# Changing a nanobody against the ADP-ribose pyrophosphatase YjhB

The target is ADP-ribose pyrophosphatase YjhB (NUDIX family) from Actinomycetospora: MPTIRLRVAVALTRETDHGPEVLVFDHRDHPEAGTQLPGGGVDPSESLEAAAHREVLEETGLTGIAVGARIAVHHRPTAEGAPRHTVLVRASTTETRDRWQYTVEGEGDDRGLVYLCRFVPLPAQVGFHHVPRPAHANGTVSPAENRS

The starting nanobody, numbered sequentially like the target, is: QVQLVESGGGSVQAGGSLRLSCAASGNTIFLLLMGWFRQGPGKEREGVASIQRTDGSTYYTDSVKGRFTISQDNAKNTIYLQMNSLKPEDTAMYFCAGRFDLGGGYLDPEEYDYWGRGTQVTVSS

The two are predicted to dock like this:
Amino acid sequence: MPTIRLRVAVALTRETDHGPEVLVFDHRDHPEAGTQLPGGGVDPSESLEAAAHREVLEETGLTGIAVGARIAVHHRPTAEGAPRHTVLVRASTTETRDRWQYTVEGEGDDRGLVYLCRFVPLPAQVGFHHVPRPAHANGTVSPAENRS
Amino acid sequence: QVQLVESGGGSVQAGGSLRLSCAASGNTIFLLLMGWFRQGPGKEREGVASIQRTDGSTYYTDSVKGRFTISQDNAKNTIYLQMNSLKPEDTAMYFCAGRFDLGGGYLDPEEYDYWGRGTQVTVSS
Repeated sequence: MPTIRLRVAVALTRETDHGPEVLVFDHRDHPEAGTQLPGGGVDPSESLEAAAHREVLEETGLTGIAVGARIAVHHRPTAEGAPRHTVLVRASTTETRDRWQYTVEGEGDDRGLVYLCRFVPLPAQVGFHHVPRPAHANGTVSPAENRS
Repeated sequence: QVQLVESGGGSVQAGGSLRLSCAASGNTIFLLLMGWFRQGPGKEREGVASIQRTDGSTYYTDSVKGRFTISQDNAKNTIYLQMNSLKPEDTAMYFCAGRFDLGGGYLDPEEYDYWGRGTQVTVSS
């Protein structure tokens, strides 16, 4: 079996008077890279929760986030065809700034890039799903749903 | 699970208009980028239009600019494709797609995780 790459994507939300918002960022110097959620590779021996805290800190400067449930797991191979799982994790913050600039820290290839962080409204929600168990290698994992 | 259901396809003469709809259901709160793709006979699937559902930013392939408009109704969890001035070369199966990641590749089918079954659009001369 090829080595599976594990990544986290963090849906970091806050509550506002006009509904929930999620933290995204743009690259100041590379706008063609598009708007992104915080996230990255999960290090060996690192839990998903620890990776979520680390990536948010390194890419946005935020601390004290509350990491919640896994929302979804997607299997999307790398461009070279290697297996990769990306876990979307819900988290929450009490951050009150609407936007700020942050110079990326840590040891990754993006160190020193400038991210333009901002909160944007979440789309209207139709229903909820439980996160299904991950499929075995090379499978696709679909979320389960149970409305509340 | 996320389900995407397209509707509004059909047959029209060149110069006509159609409006496609894609209703999303299930765990859709973080389905932040959605778009329309199409596959004509003997061709590979290609991006047509996409929308960032958080801020309304839109992206179009060059061949449809000025003729097609993507839009959203977040209260209904639905995106639309208004297709005007249709041409025979627009004939294709049209697919709705979505992803939770907002990164680049807004019109690249390889970057989308969820797909509808498609709706046929046929434009006759």

All structures and binding outcomes here are computational estimates, and none has been measured.

## 1. Positions 100 and 113

The first variant has threonine in place of both Phe100 and Asp113 in the binder's CDR3. Phe100 packs against the target's His74, Thr86 and Leu88, while Asp113 touches His74 and forms a salt bridge with Arg76.

Predicted affinity worsens. The variant cannot be placed reliably on the target. Losing a large hydrophobic group or a charge pair could each be responsible, and the starting design remains the parent.

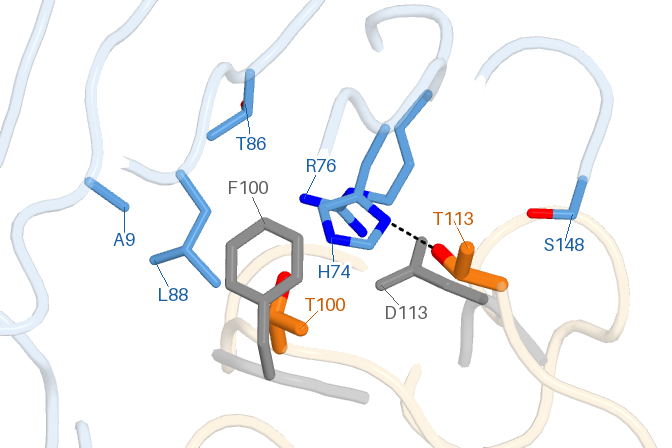
Threonines at 100 and 113 near the target's His74, Arg76 and Leu88, with old side chains gray, new ones orange and target residues blue. Throughout, dashed lines are the polar contacts of just the one model drawn; some don't hold up in repeat predictions, and the text doesn't count them.

## 2. Position 29

Histidine goes in place of Ile29, a CDR1 residue resting on the target's Leu122.

For this change, predicted binding holds about steady. His29 keeps that contact and reaches the target's Gln125, while CDR3 loses a contact with Thr86 and a backbone hydrogen bond to Thr35. The site seems to tolerate a polar residue, but the parent stays.

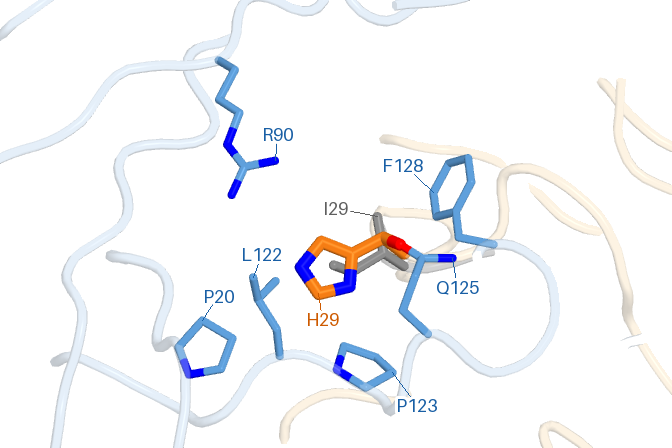
Histidine in place of Ile29, near the target's Leu122 and Gln125.

## 3. Position 110

Alanine goes in place of Glu110 in CDR3, which only grazes the target's Arg76.

Following this change, the binder is expected to hold about as tightly as the parent. Alanine is just as peripheral, suggesting that the acid contributes little. The change is not kept.

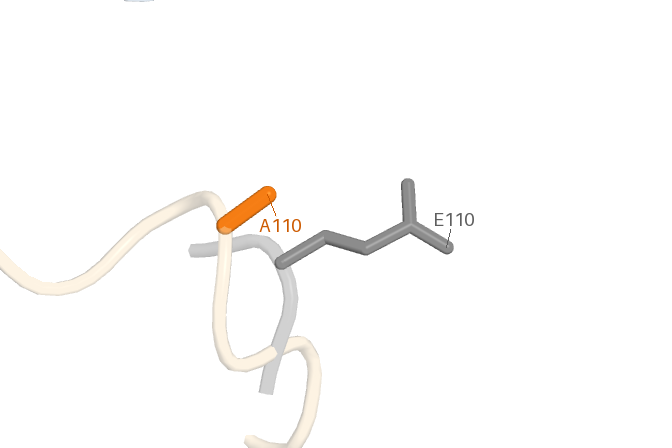
Alanine in place of Glu110, with no target residue close enough to draw.

## 4. Position 29

This variant has glutamate in place of Ile29, the CDR1 neighbor of the target's Leu122.

Computed affinity improves on the parent. Glu29 still packs against Leu122 and adds a salt bridge to the target's Arg90, which probably outweighs a lost contact between the binder's Asn74 and the target's Pro123. This variant becomes the parent.

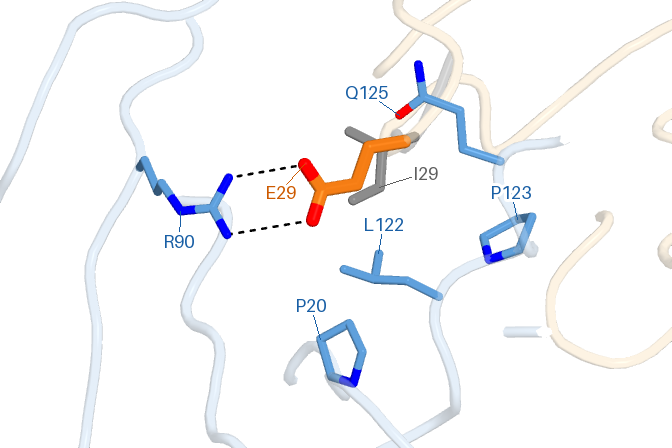
Glutamate in place of Ile29, near the target's Arg90 and Leu122.

## 5. Positions 26 and 100

Leucine goes in place of Gly26 in CDR1, and methionine in place of Phe100. Gly26 brushes the target's Gln125, while Phe100 now lies against Ala72, His74 and Leu88.

Predicted affinity sinks far below the parent's, and no dependable binding arrangement emerges. Leucine may restrict a backbone that needs glycine, or flexible methionine may pack poorly, but the pair cannot be separated. Both are dropped.

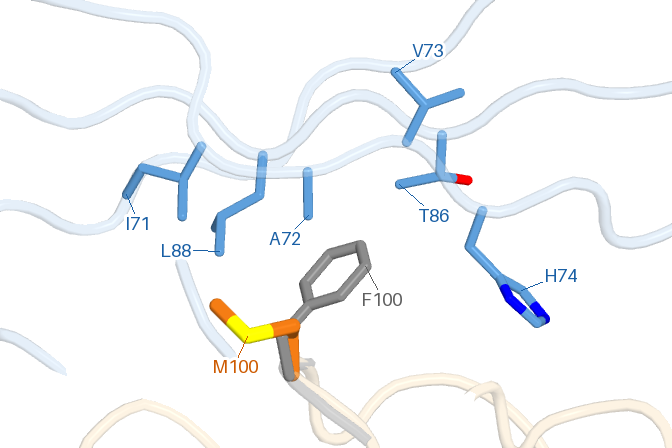
Methionine in place of Phe100, overlaid on the parent's pose near the target's Ala72, His74 and Leu88.

## 6. Position 99

Aspartate goes in place of Arg99, whose positive charge in CDR3 sits close to that of the target's Arg76.

Modelled engagement of the target persists essentially unchanged. Asp99 forms a salt bridge with Arg76 and a hydrogen bond with His74, so the contacts do not explain the lack of gain. The parent keeps Arg99.

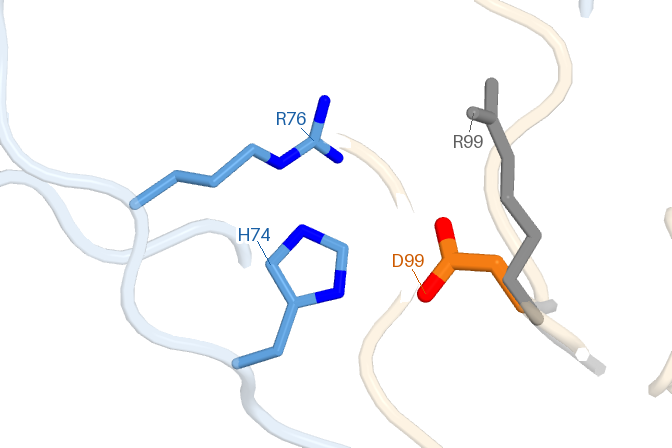
Aspartate in place of Arg99, near the target's His74 and Arg76.

## 7. Position 100

Isoleucine goes in place of Phe100, which covers the target's strand residues Ala72, His74 and Leu88.

Predicted affinity improves greatly. Ile100 touches the same residues, but the binder shifts: its Leu102 reaches the target's Val24 and Gln36, and its Asn74 regains Pro123, although its Glu111 loses a salt bridge to Arg76. A smaller, branched hydrophobic group probably lets CDR3 settle more snugly. This is the new parent.

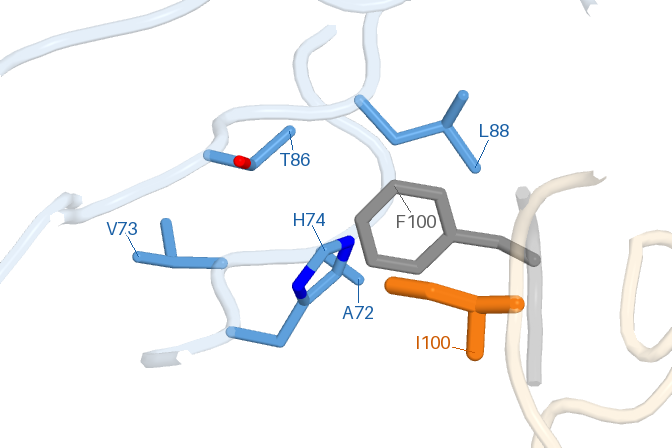
Isoleucine in place of Phe100, near the target's Ala72, His74 and Leu88.

## 8. Positions 53 and 104

Phenylalanine goes in place of Arg53 in CDR2, and aspartate in place of Gly104 in CDR3. Arg53 leans on the target's Pro123, and Gly104 makes a backbone hydrogen bond with Ala33.

For this pair, computed binding is much lower, and the binder's placement is uncertain. Aspartate might be repelled by the target's nearby Glu32, or the rigid ring might fit badly against Pro123. Neither is kept.

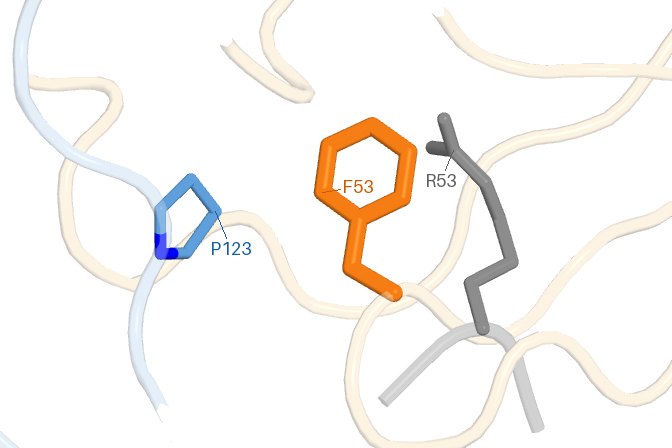
Phenylalanine in place of Arg53, near the target's Pro123.

## 9. Position 104

Alanine goes in place of Gly104, whose backbone bonds to the target's Ala33.

The binder is predicted to hold about as tightly as the parent. Ala104 keeps the bond and packs against Ala33, and a shift brings the binder's Tyr114 against the target's His74. There appears to be room for a methyl group but little reward, and the parent stays.

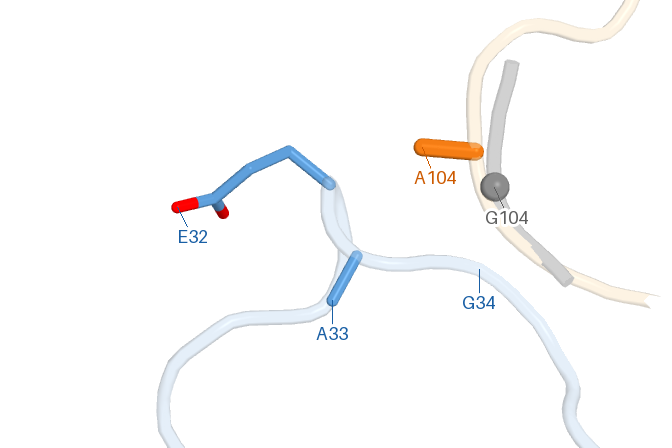
Alanine in place of Gly104, near the target's Glu32, Ala33 and Gly34.

## 10. Positions 99 and 111

Glycine goes in place of Arg99, and aspartate in place of Glu111. In CDR3, Arg99 lies near the target's Arg76, and Glu111 bonds to that arginine through its backbone.

Computed affinity declines steeply from the parent. Asp111 keeps its bond and adds a salt bridge to Arg76, but Gly99 has no lasting contact. The binder shifts, losing backbone bonds to the target's Ala33 and Thr35 and contact with Val24. Glycine may loosen the loop, though either change could be responsible. Both are dropped.

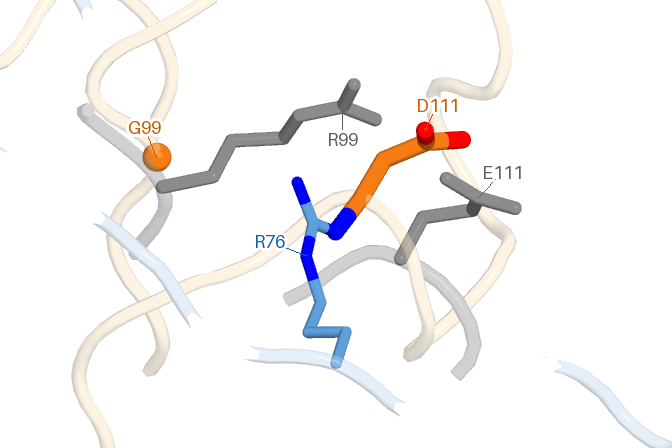
Glycine at 99 and aspartate at 111, near the target's Arg76.

## 11. Positions 27 and 113

Aspartate goes in place of Asn27, a CDR1 residue with no lasting target contact, and serine in place of Asp113, which touches the target's His74 and pairs with Arg76.

Predicted affinity stays roughly level with the parent's. Asp27 remains unengaged, while Ser113 trades the salt bridge for a hydrogen bond to His74. The shifted binder gains contacts with the target's Thr35, Leu37 and Val73 and loses Val24. These exchanges may balance out, and the parent stays.

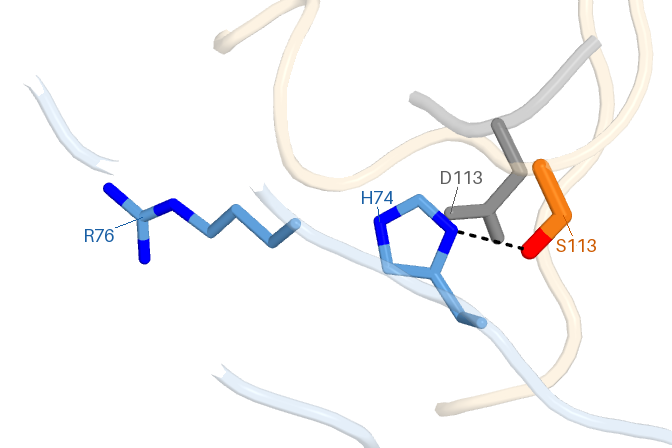
Serine in place of Asp113, near the target's His74 and Arg76.

## 12. Position 29

Aspartate goes in place of Glu29, the salt-bridge partner of the target's Arg90.

Modelled engagement wanes sharply. Asp29 only skims Arg90, Leu122 and Pro123. As the binder moves, its Phe30 also loses Arg90, although its Glu111 regains a bridge to Arg76. Aspartate has the same charge but is one carbon shorter, so reach probably matters. Glu29 stays.

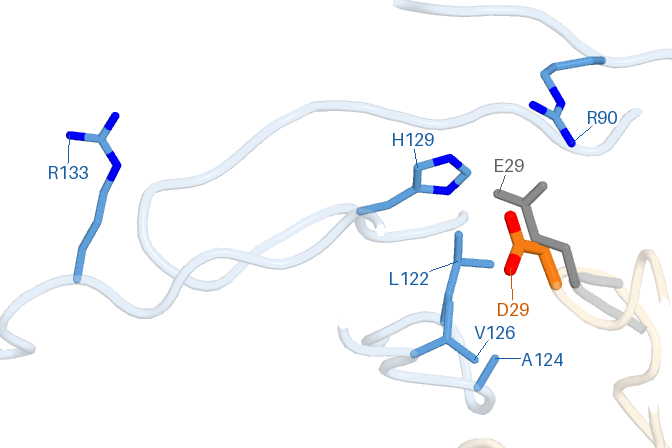
Aspartate in place of Glu29, near the target's Arg90 and Leu122.

## 13. Positions 52 and 104

Asparagine goes in place of Gln52, a CDR2 residue at the edge of the target's Thr35, and alanine in place of Gly104, the backbone partner of Ala33.

Predicted affinity worsens greatly. Asn52 has no steady contact, and Ala104 loses the backbone bond. Salt bridges from the binder's Asp55 to Arg118 and Asp101 to Arg76 disappear, despite new bonds from its Leu102 to Thr35 and Glu111 to Arg76. Since Ala104 alone is neutral, Asn52 or the combination is the likely cause. The pair is dropped.

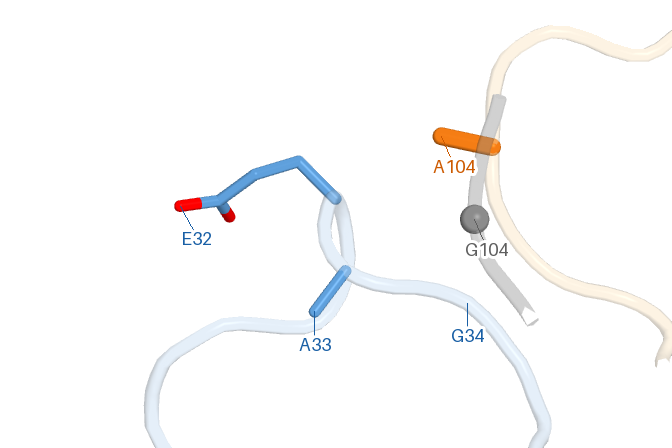
Alanine in place of Gly104 in this double variant, near the target's Glu32, Ala33 and Gly34.

## 14. Position 113

Phenylalanine goes in place of Asp113, which contacts the target's His74 and Arg76.

For this change, computed binding is lower. Phe113 packs against His74 but cannot form a salt bridge. The binder's Asp101 also loses Arg76 and its Ile100 loses His74, while its Glu111 engages Arg76 more closely. Because the serine variant tolerates losing the charge, bulk is the likelier problem. Asp113 stays.

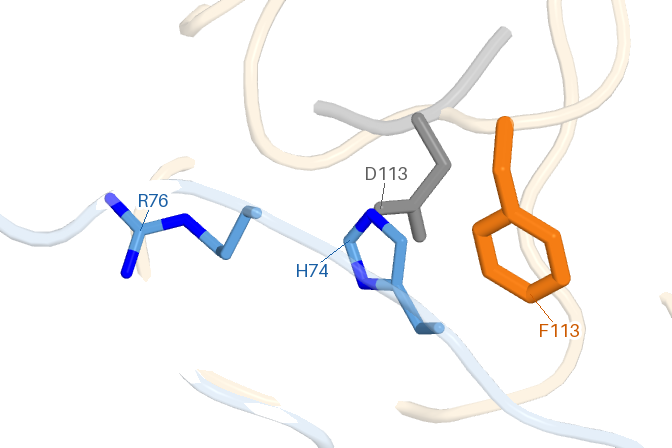
Phenylalanine in place of Asp113, near the target's His74 and Arg76.

## 15. Position 106

Phenylalanine goes in place of Tyr106, a CDR3 residue that lies against the target's Gly34 and hydrogen-bonds to the backbone of Thr35.

The binder is expected to hold far less tightly than the parent. Phe106 only brushes the target's Glu32 to Gly34, and the binder's Leu102 loses Val24, although its Tyr114 gains a hydrogen bond to His74. The missing hydroxyl probably anchors this part of the loop, and Tyr106 stays.

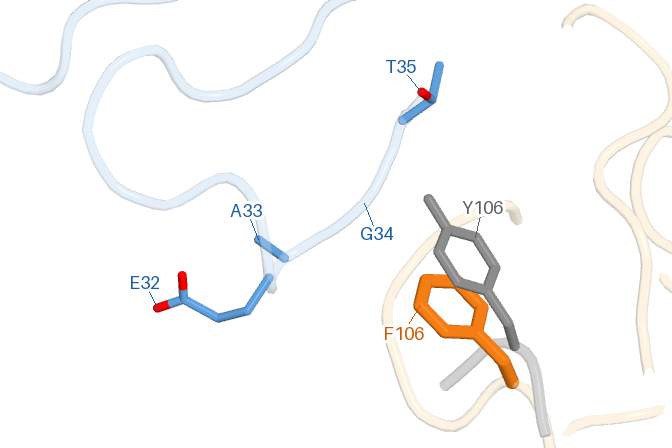
Phenylalanine in place of Tyr106, near the target's Gly34 and Thr35.

## 16. Positions 100 and 104

Leucine goes in place of Ile100, which packs against the target's Ala72, His74 and Leu88, and alanine in place of Gly104, which bonds to Ala33.

Computed affinity improves on the parent. Leu100 keeps only His74 of the three but adds a backbone hydrogen bond to Arg76, while Ala104 trades its bond for packing on Ala33. The binder's Asp101 reaches the target's Leu37 and its Tyr114 bonds to His74, as its Leu102 leaves Val24 and Gln36. With Ala104 neutral alone, leucine probably reseats the loop, by itself or together with alanine. Both are kept.

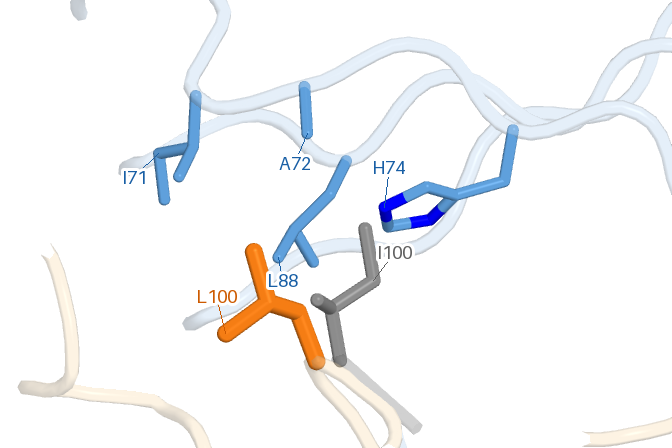
Leucine in place of Ile100, near the target's Ala72, His74 and Leu88.

## What the predictions favor

The best design carries Glu29, Leu100 and Ala104, and is predicted to bind far better than the start, with a confidently modelled interface: QVQLVESGGGSVQAGGSLRLSCAASGNTEFLLLMGWFRQGPGKEREGVASIQRTDGSTYYTDSVKGRFTISQDNAKNTIYLQMNSLKPEDTAMYFCAGRLDLGAGYLDPEEYDYWGRGTQVTVSS

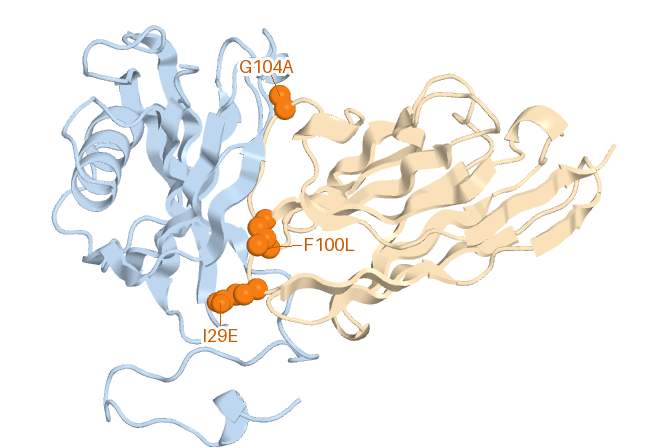
The final complex, with the target pale blue, the binder pale orange and the changed side chains as orange spheres.

In CDR1, the predictions favor glutamate at 29, long enough to pair with the target's Arg90 while lying against Leu122. Beside it, the binder's Phe30 covers the target's Ala11, Thr13 and Ile71. In CDR2, Arg53, Thr54 and Asp55 meet the target's Pro123, Val120 and Arg118. Of these supporting residues, none is tested alone.

In CDR3, they favor a branched hydrophobic residue at 100 against the target's His74, glycine or alanine at 104 beside Ala33, and tyrosine at 106 for its bond to Thr35. The binder's Asp101 and Asp113 pair with the target's Arg76, although a small polar serine appears acceptable at 113. An extra salt bridge to Arg76 does not guarantee a predicted gain.

The predictions argue against shortening the acid at 29, removing the hydroxyl at 106 or placing a bulky ring at 113. Asparagine at 52, glycine at 99 and aspartate at 104 also warrant caution, though each is seen only alongside another change.